The starting design is an antibody Fv that sits on a largely helical surface of a bacterial MerR-family DNA-binding transcriptional regulator. All structures and binding outcomes described here are computed predictions, not measurements.

Target sequence: MTIQEAARRSGLSAHTLRYYERIGLIHSVGRDGSGHRDYAEEDLQWLEFLLKLRTTGMPIADMCRYAELRRMGDHTATERMHMLELHRERVRSRIAELTQDLKVLDYKIDNYRELM

Starting design: VH: EVQLVQSGAEVKKPGESLKISCKGSGYNFEVYGIGWVRQMPGKGLEWMGMIAPQSSLIYYSEKFKVQVTISADKSISTAYLQWSSLKASDTAMYYCARVNNSSYYAMDYWGQGTLVTVSS VL: DIVMTQTPLSLSVTPGQPASISCRSSQSFPSSEINDNLHWYLQKPGQSPQLLIYEVSKRFSGVPDRFSGSGSGTDFTLKISRVEAEDVGVYYCMQLHITTFTFGQGTKVEIK

This is the structural model for those sequences.
Amino acid sequence: MTIQEAARRSGLSAHTLRYYERIGLIHSVGRDGSGHRDYAEEDLQWLEFLLKLRTTGMPIADMCRYAELRRMGDHTATERMHMLELHRERVRSRIAELTQDLKVLDYKIDNYRELM
Amino acid sequence: EVQLVQSGAEVKKPGESLKISCKGSGYNFEVYGIGWVRQMPGKGLEWMGMIAPQSSLIYYSEKFKVQVTISADKSISTAYLQWSSLKASDTAMYYCARVNNSSYYAMDYWGQGTLVTVSS
Amino acid sequence: DIVMTQTPLSLSVTPGQPASISCRSSQSFPSSEINDNLHWYLQKPGQSPQLLIYEVSKRFSGVPDRFSGSGSGTDFTLKISRVEAEDVGVYYCMQLHITTFTFGQGTKVEIK
């Protein structure tokens, strides 16, 4: 598929997709007979995963390191798992913080109801 | 106020077991890691390992992973460092520190240290 | 396998003068122009370590603005614009690689 279609399906701009390729997050996107980028379904699945890492707050440098380890092959699987385990701890901490903030909001809302 | 309070100084003989503690207060204990750091007399800091209490993940430095056991009890907001058989070379100051996942795992608050002396 | 090398190992400074401490990592990330995994600690005489700078350049709460951090790739620097008597102690850099935390050897800062 074209870069425009890949952008549409991923929710990213074509500019962002080119940037991701430049910094190594997306590796070796194929080219069609005219020399234009030709994204495979595997490229989109990889993009979807990268977007989960990004939206949950993984730093770009860590994402780049993860992508490099992945390209090195299966012998890096343990290192990649450890990176995801640590990232999961950051996500869990954020969830716990938001959950606590929600309890504070609930308490404040209940107090205002008592004034009514 | 975030505080980490460690158990008191220990004087032990080679071959004895020991479990030292680090109690966290003033924050949600299970959402942050606890790291352990050794400082031998007159030497620098050495990272020993850490525990993530919520998930019970434990990561050891390769140097220490067969020498000590790291654990935690979330119900009392306490992390532990333990030896099954102390050596004279274990004589050191041991610090615990809170690992802040949101500050890229910086150790933002530190305990006062536990001095462990192992001698005949 | 990661080694963090600090230079100098010892520094004697006249009060009010600047100081600079280097930290070099034996390993970098592939896209290493931005690297947020390095922190700086100070251990004052007889005290526990304390966090000074996290994520290369961010000052921890209560740290004076005379402390600044910079760097990228494998090379990082802590600067003190004007050293004060309370700044005496041993400064450590620390970096996280995957799940391994590695301290530098420390830089002892003294007043002349």

Heavy- and light-chain residues carry the prefixes H: and L:, and target residues have no prefix. Numbering is sequential along each chain rather than by an antibody scheme.

CDR-H2 lies along the target helix bearing H82, E85, E89 and R92, and H:V31 of CDR-H1 meets S93 and A96 farther along it. CDR-H3 spans from this helix to P59 and D62. In the light chain, CDR-L1 rests against C64, R65 and E68, and CDR-L3 against H82, M83 and L86. Each round mutates the best design so far, called the template, and is judged against it.

In round 1, H:S55L is predicted to weaken binding. The serine, in CDR-H2, donates a hydrogen bond to E89. Leucine cannot make that bond and would put a larger, nonpolar group beside the carboxylate. This is a plausible cause, but the mutant cannot be placed reliably on the target, so its contacts are unknown. The starting design remains the template.

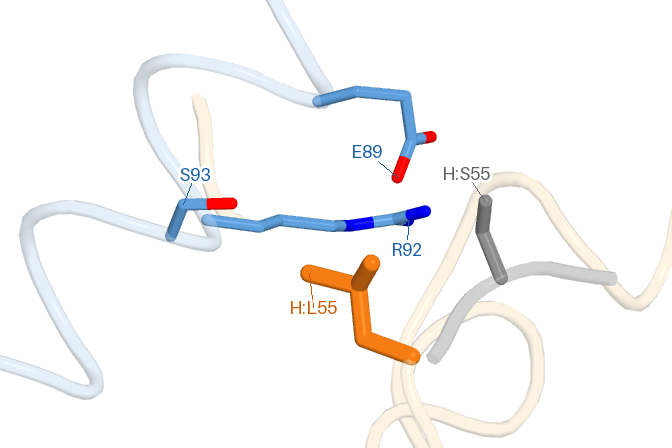
H:S55L is shown near E89, R92 and S93, with the old side chain in gray, the new one in orange and target residues in blue. Here and below, any dashes link polar atoms that lie close in one sampled model; the text goes by what most predictions agree on, which may be fewer bonds.

In round 2, H:N101P is computed to be favorable. The CDR-H3 asparagine hydrogen-bonds to S93 and the E89 backbone, and through its own backbone to R90. Proline instead nestles against the same residues. H:S102 gains a hydrogen bond to S93, while H:V31 loses its backbone bond there and L:S31 leaves C64. The ring may stiffen the loop in a shape that fits the helix, offsetting the lost polar bonds. The mutation is carried forward.

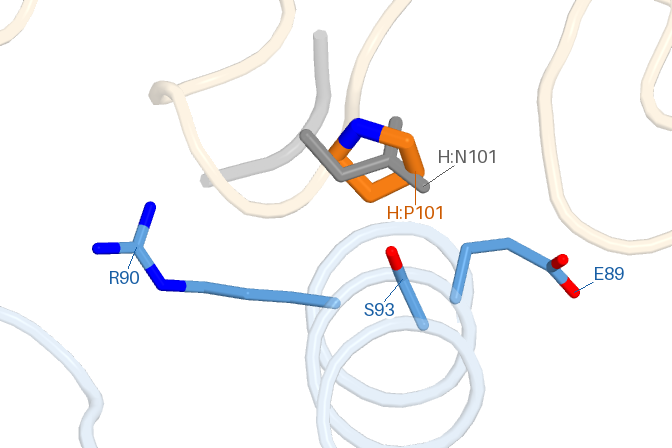
H:N101P is shown with target residues E89, R90 and S93.

Round 3 tests H:Q54G, which leaves predicted binding about the same. The CDR-H2 glutamine only grazes R92, and glycine has no lasting contact. Neighboring H:S55 gains a hydrogen bond to R92 and H:Y104 comes against R90, but these additions bring no clear advantage. The template keeps its glutamine.

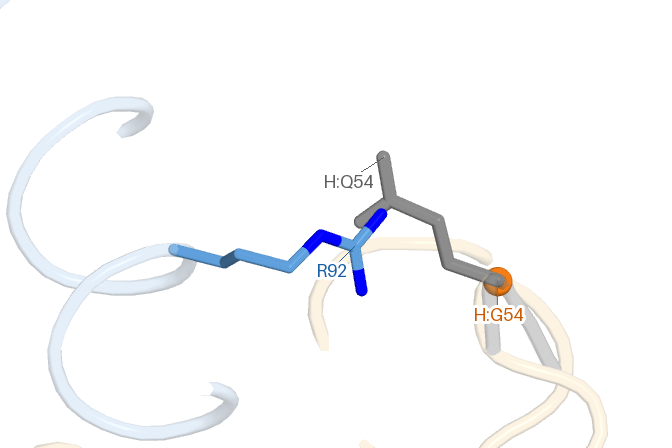
H:Q54G is shown with target residue R92.

Round 4 combines H:S102Y, L:P30L and L:S31L, and the variant comes out far behind in the prediction. In the template, H:S102 of CDR-H3 hydrogen-bonds to S93 and E97. In CDR-L1, L:P30 rests on E68 and L:S31 bonds to the I23 backbone. The variant has no dependable bound arrangement. Bulkier side chains may disrupt the short polar contacts, and removing proline may loosen CDR-L1, but no single mutation can be blamed. None is kept.

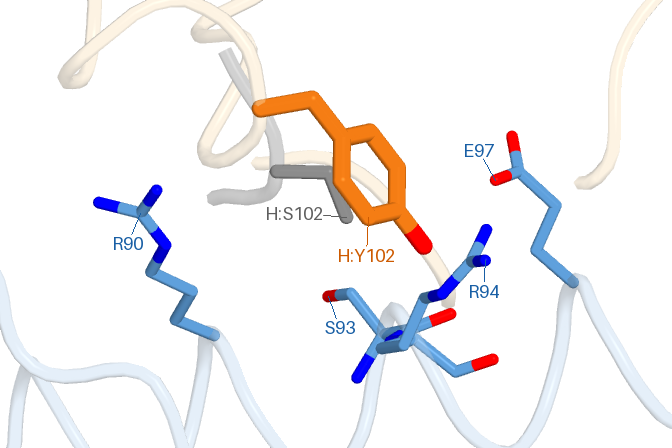
H:S102Y is shown with target residues R90, S93, R94 and E97.

In round 5, H:A52F is predicted to strengthen binding. Alanine at this CDR-H2 position reaches only E89, whereas phenylalanine also covers L86. The ring probably buries more of this nonpolar patch on an otherwise highly charged helix, which appears to outweigh the loss of contact between H:V31 and S93. H:A52F joins H:N101P in the template.

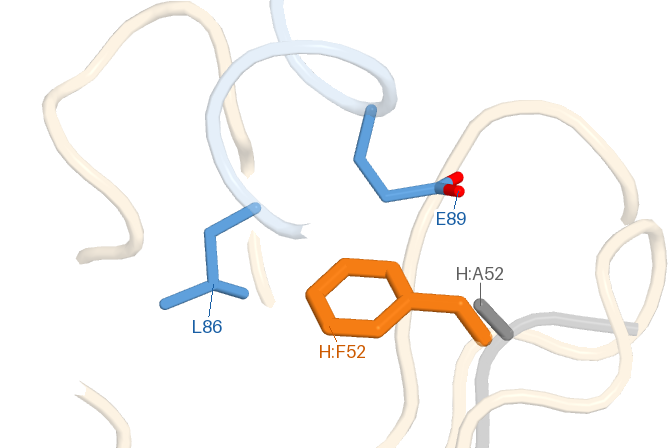
H:A52F is shown with target residues L86 and E89.

H:Y59F, in round 6, is computed to be roughly neutral. The CDR-H2 tyrosine lies against H82 and L86 and hydrogen-bonds to E85. Phenylalanine preserves the ring contacts without that bond, and H:V31 touches S93 again. The hydroxyl thus seems to add little, perhaps because water can satisfy E85 equally well. Tyrosine is retained.

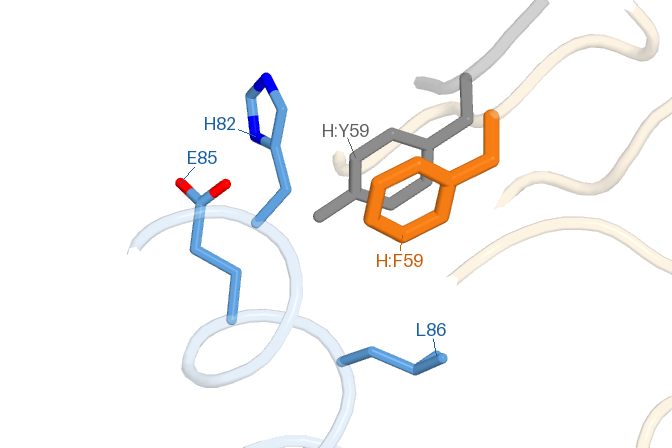
H:Y59F is shown with target residues H82, E85 and L86.

Round 7 places H:Y59Q at the same position and comes out level with the template in the prediction. Glutamine gives up E85 and L86 and only brushes H82. Elsewhere, H:V31 meets S93, H:Y104 meets R90 and L:E33 hydrogen-bonds to Y19, while L:I34 leaves I60. These shifts may compensate for the missing ring, or the ring may simply be dispensable. The template is unchanged.

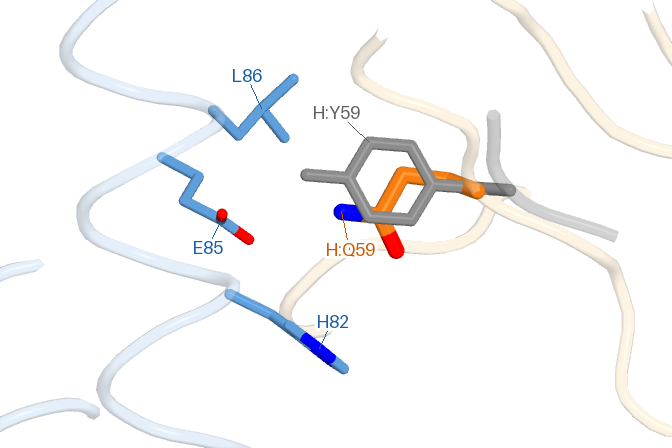
H:Y59Q is shown with target residues H82, E85 and L86.

The round 8 variant, with H:P101L, L:I34G and L:I98G, is expected to be a weaker binder. Leucine keeps the proline's contacts with E89, R90 and S93 but lacks the backbone bond to R90 present in this template. L:I34 in CDR-L1 lies against I60 and A61, and L:I98 in CDR-L3 against R65, E79 and M83, whereas the glycines merely skim A61 and L86, respectively. H:S102 loses its bond to S93 and H:Y104 its packing against D62, although H:Y104 and H:Y105 both gain contact with R90. Reduced nonpolar burial and looser loops are likely causes, but the mutations' effects cannot be separated. All three are discarded.

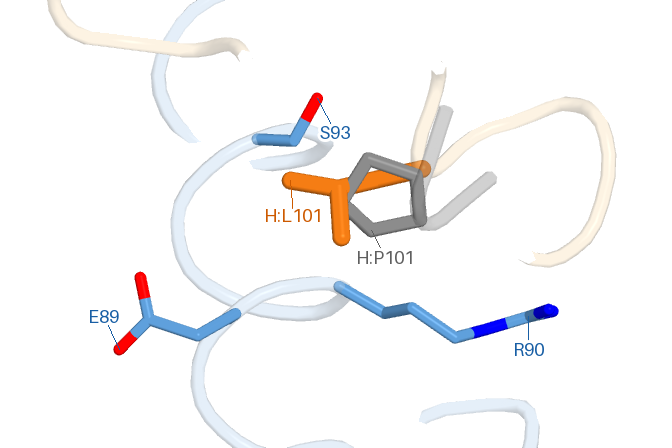
H:P101L is shown with target residues E89, R90 and S93.

In round 9, L:N35H makes no appreciable difference to predicted binding. The CDR-L1 asparagine is only just in reach of A61, and histidine finds no stable partner, so there seems to be little to lose or gain. Asparagine stays.

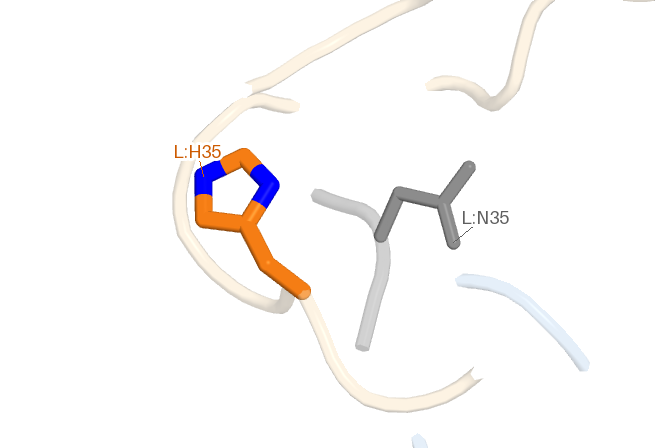
L:N35H is shown with the old binder laid onto the new pose and no target residue close enough to draw.

L:S32I, in round 10, is likewise computed to be neutral. Neither serine nor isoleucine at this CDR-L1 position engages the target consistently, and the added hydrophobic surface presumably has nothing to bury itself against. The mutation is not kept.

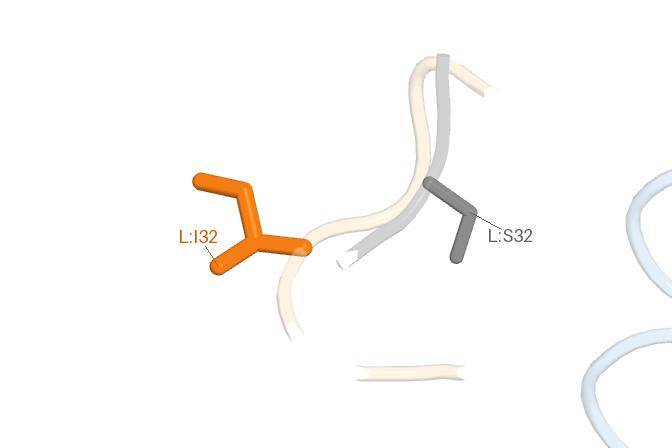
L:S32I is shown with the old binder superposed on the new pose, without any target residue near enough to include.

Round 11 applies H:Q54G to the current template, and the variant comes out ahead in the prediction. As in round 3, a marginal contact with R92 disappears and H:S55 gains a hydrogen bond to that arginine. This time L:S31 also returns to C64, and H:P101 loses its backbone bond to R90. Glycine may let CDR-H2 adjust around H:F52, the only sequence difference between the two templates. The new serine bond occurs in both rounds, however, so it cannot by itself explain the different outcomes. H:Q54G enters the template.

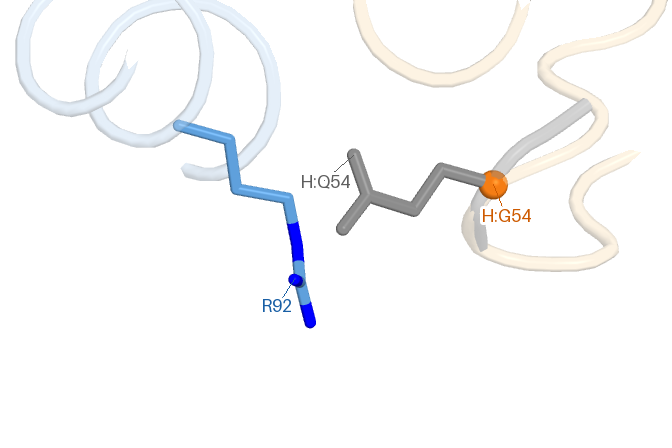
H:Q54G is shown alongside target residue R92.

In round 12, H:V31F is expected to bind about as well as the template. The CDR-H1 valine touches A96, and phenylalanine extends to R92 as well. The extra contact lies at the rim of the site, where the ring may stay too exposed to contribute much. Valine is retained.

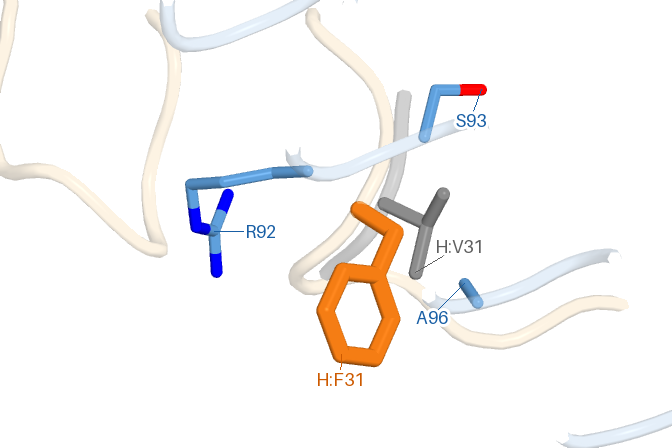
H:V31F is shown with target residues R92, S93 and A96.

Round 13 introduces L:I34V, with essentially no change in computed binding. Isoleucine leans on I60, while the shorter valine makes only glancing contact with A61. This suggests that the nonpolar contact with I60 contributes little. The template stays as it is.

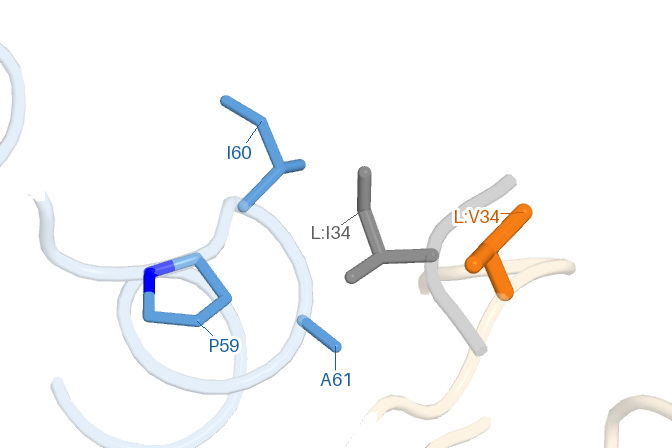
L:I34V is shown with target residues P59, I60 and A61.

In round 14, L:I98L is predicted neither to strengthen nor to weaken binding. Both isomers sit against E79 and M83, so this CDR-L3 site appears indifferent to where the side chain branches. H:P101 regains its backbone bond to R90, while H:M50 loses contact with L86. Isoleucine stays.

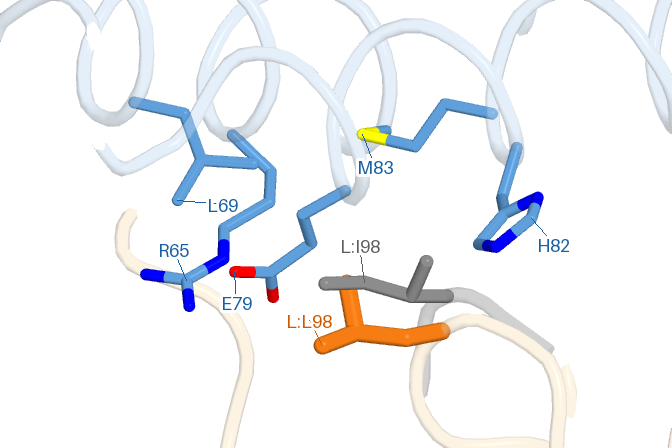
L:I98L is shown with target residues R65, L69, E79, H82 and M83.

L:P30E, in round 15, comes out about even in the prediction. The proline rests on C64 and R65 in this template, and glutamate trades those contacts for a position near the like-charged E68. Such a change would ordinarily be costly, and the contacts do not explain why it is tolerated. It is not carried forward.

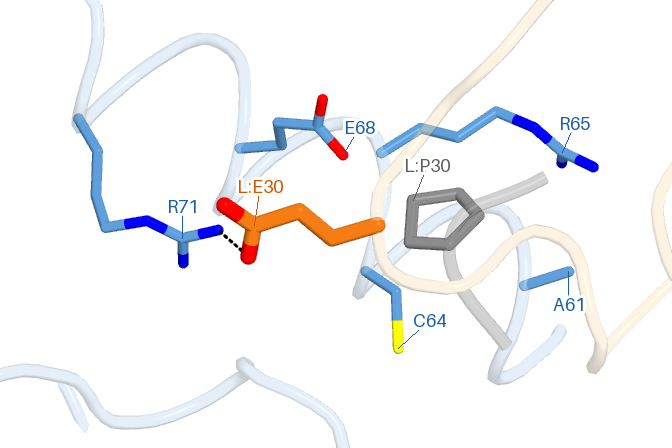
L:P30E is shown with target residues including C64, R65 and E68.

In round 16, L:S31I has no clear effect on predicted binding. Serine touches C64, whereas isoleucine reaches I23, and L:I98 loses contact with E79. The mutation seems to exchange one peripheral contact for another of similar worth. The template keeps serine.

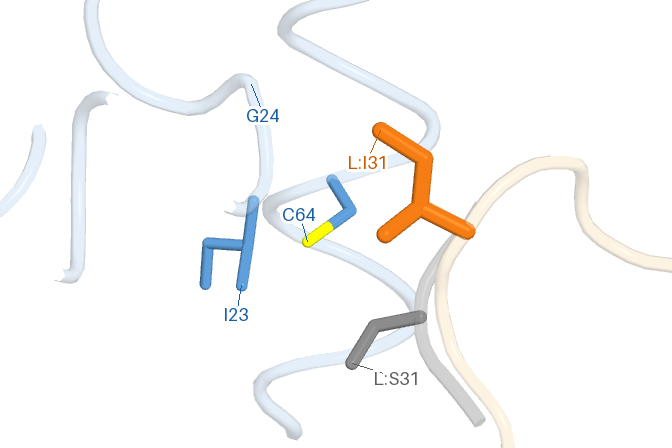
L:S31I is shown with target residues I23, G24 and C64.

Round 17 combines H:S102R, L:I34D and L:D36P, and the variant is expected to be a stronger binder. H:S102 hydrogen-bonds to S93 and E97. Arginine keeps the bond to S93, lies along S93, R94 and E97, and forms a salt bridge with E97. In CDR-L1, L:D34 gives up the isoleucine's contact with I60 and only grazes A61, while L:P36 settles against P59, which the aspartate scarcely reaches. L:E33 now meets I60 and L:N35 meets A61, although L:I98 leaves E79. Both the charge pairing and a reseated CDR-L1 could contribute, but no variant isolates either. All three mutations are kept.

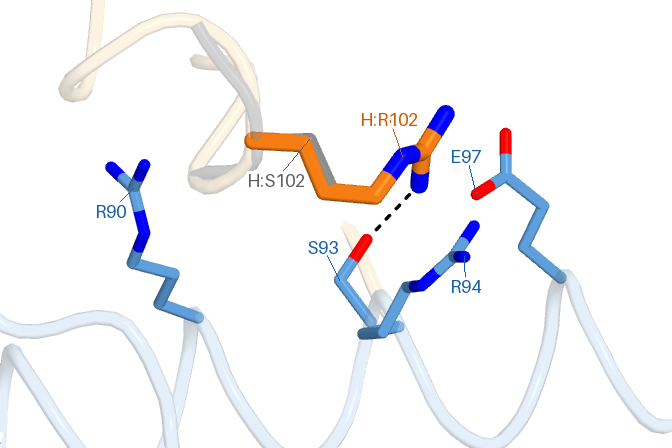
H:S102R is shown with target residues R90, S93, R94 and E97.

The best design overall is the round 17 variant, which carries H:A52F, H:Q54G, H:N101P, H:S102R, L:I34D and L:D36P. It comes out far ahead of the starting design in the prediction, and its interface is modelled with confidence.

Final design: VH: EVQLVQSGAEVKKPGESLKISCKGSGYNFEVYGIGWVRQMPGKGLEWMGMIFPGSSLIYYSEKFKVQVTISADKSISTAYLQWSSLKASDTAMYYCARVNPRSYYAMDYWGQGTLVTVSS VL: DIVMTQTPLSLSVTPGQPASISCRSSQSFPSSEDNPNLHWYLQKPGQSPQLLIYEVSKRFSGVPDRFSGSGSGTDFTLKISRVEAEDVGVYYCMQLHITTFTFGQGTKVEIK

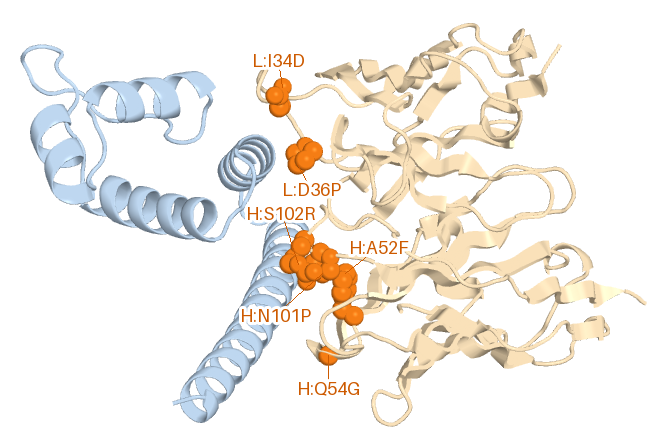
The whole final complex is shown with the target in pale blue, the binder in pale orange and the side chains that differ from the start as orange spheres.

Against this target, the predictions favor a binder whose heavy chain fits closely along the helix from H82 to E97. The clearest preferences are an aromatic ring at H:52 over L86 and E89, proline at H:101 against E89, R90 and S93, and a small hydrogen-bonding residue at H:55 for E89 and R92. Glycine at H:54 is favored once H:F52 is present. Arginine at H:102 facing E97 and proline at L:36 against P59 are supported only as a set with L:D34.

H:Y104 on P59 and D62, H:Y105 on L86, H:L57 on E85 and E89, and L:T99 on H82 and L86 also carry the modelled interface, though alternatives there are untested. At L:98, either isoleucine or leucine suits M83, and H:59 accepts phenylalanine or glutamine. Single changes at H:31 and in CDR-L1 make little predicted difference. The predictions argue against leucine at H:55, against introducing bulky hydrophobic residues at H:102, L:30 and L:31 together, and against replacing H:P101 with leucine while cutting L:34 and L:98 back to glycine.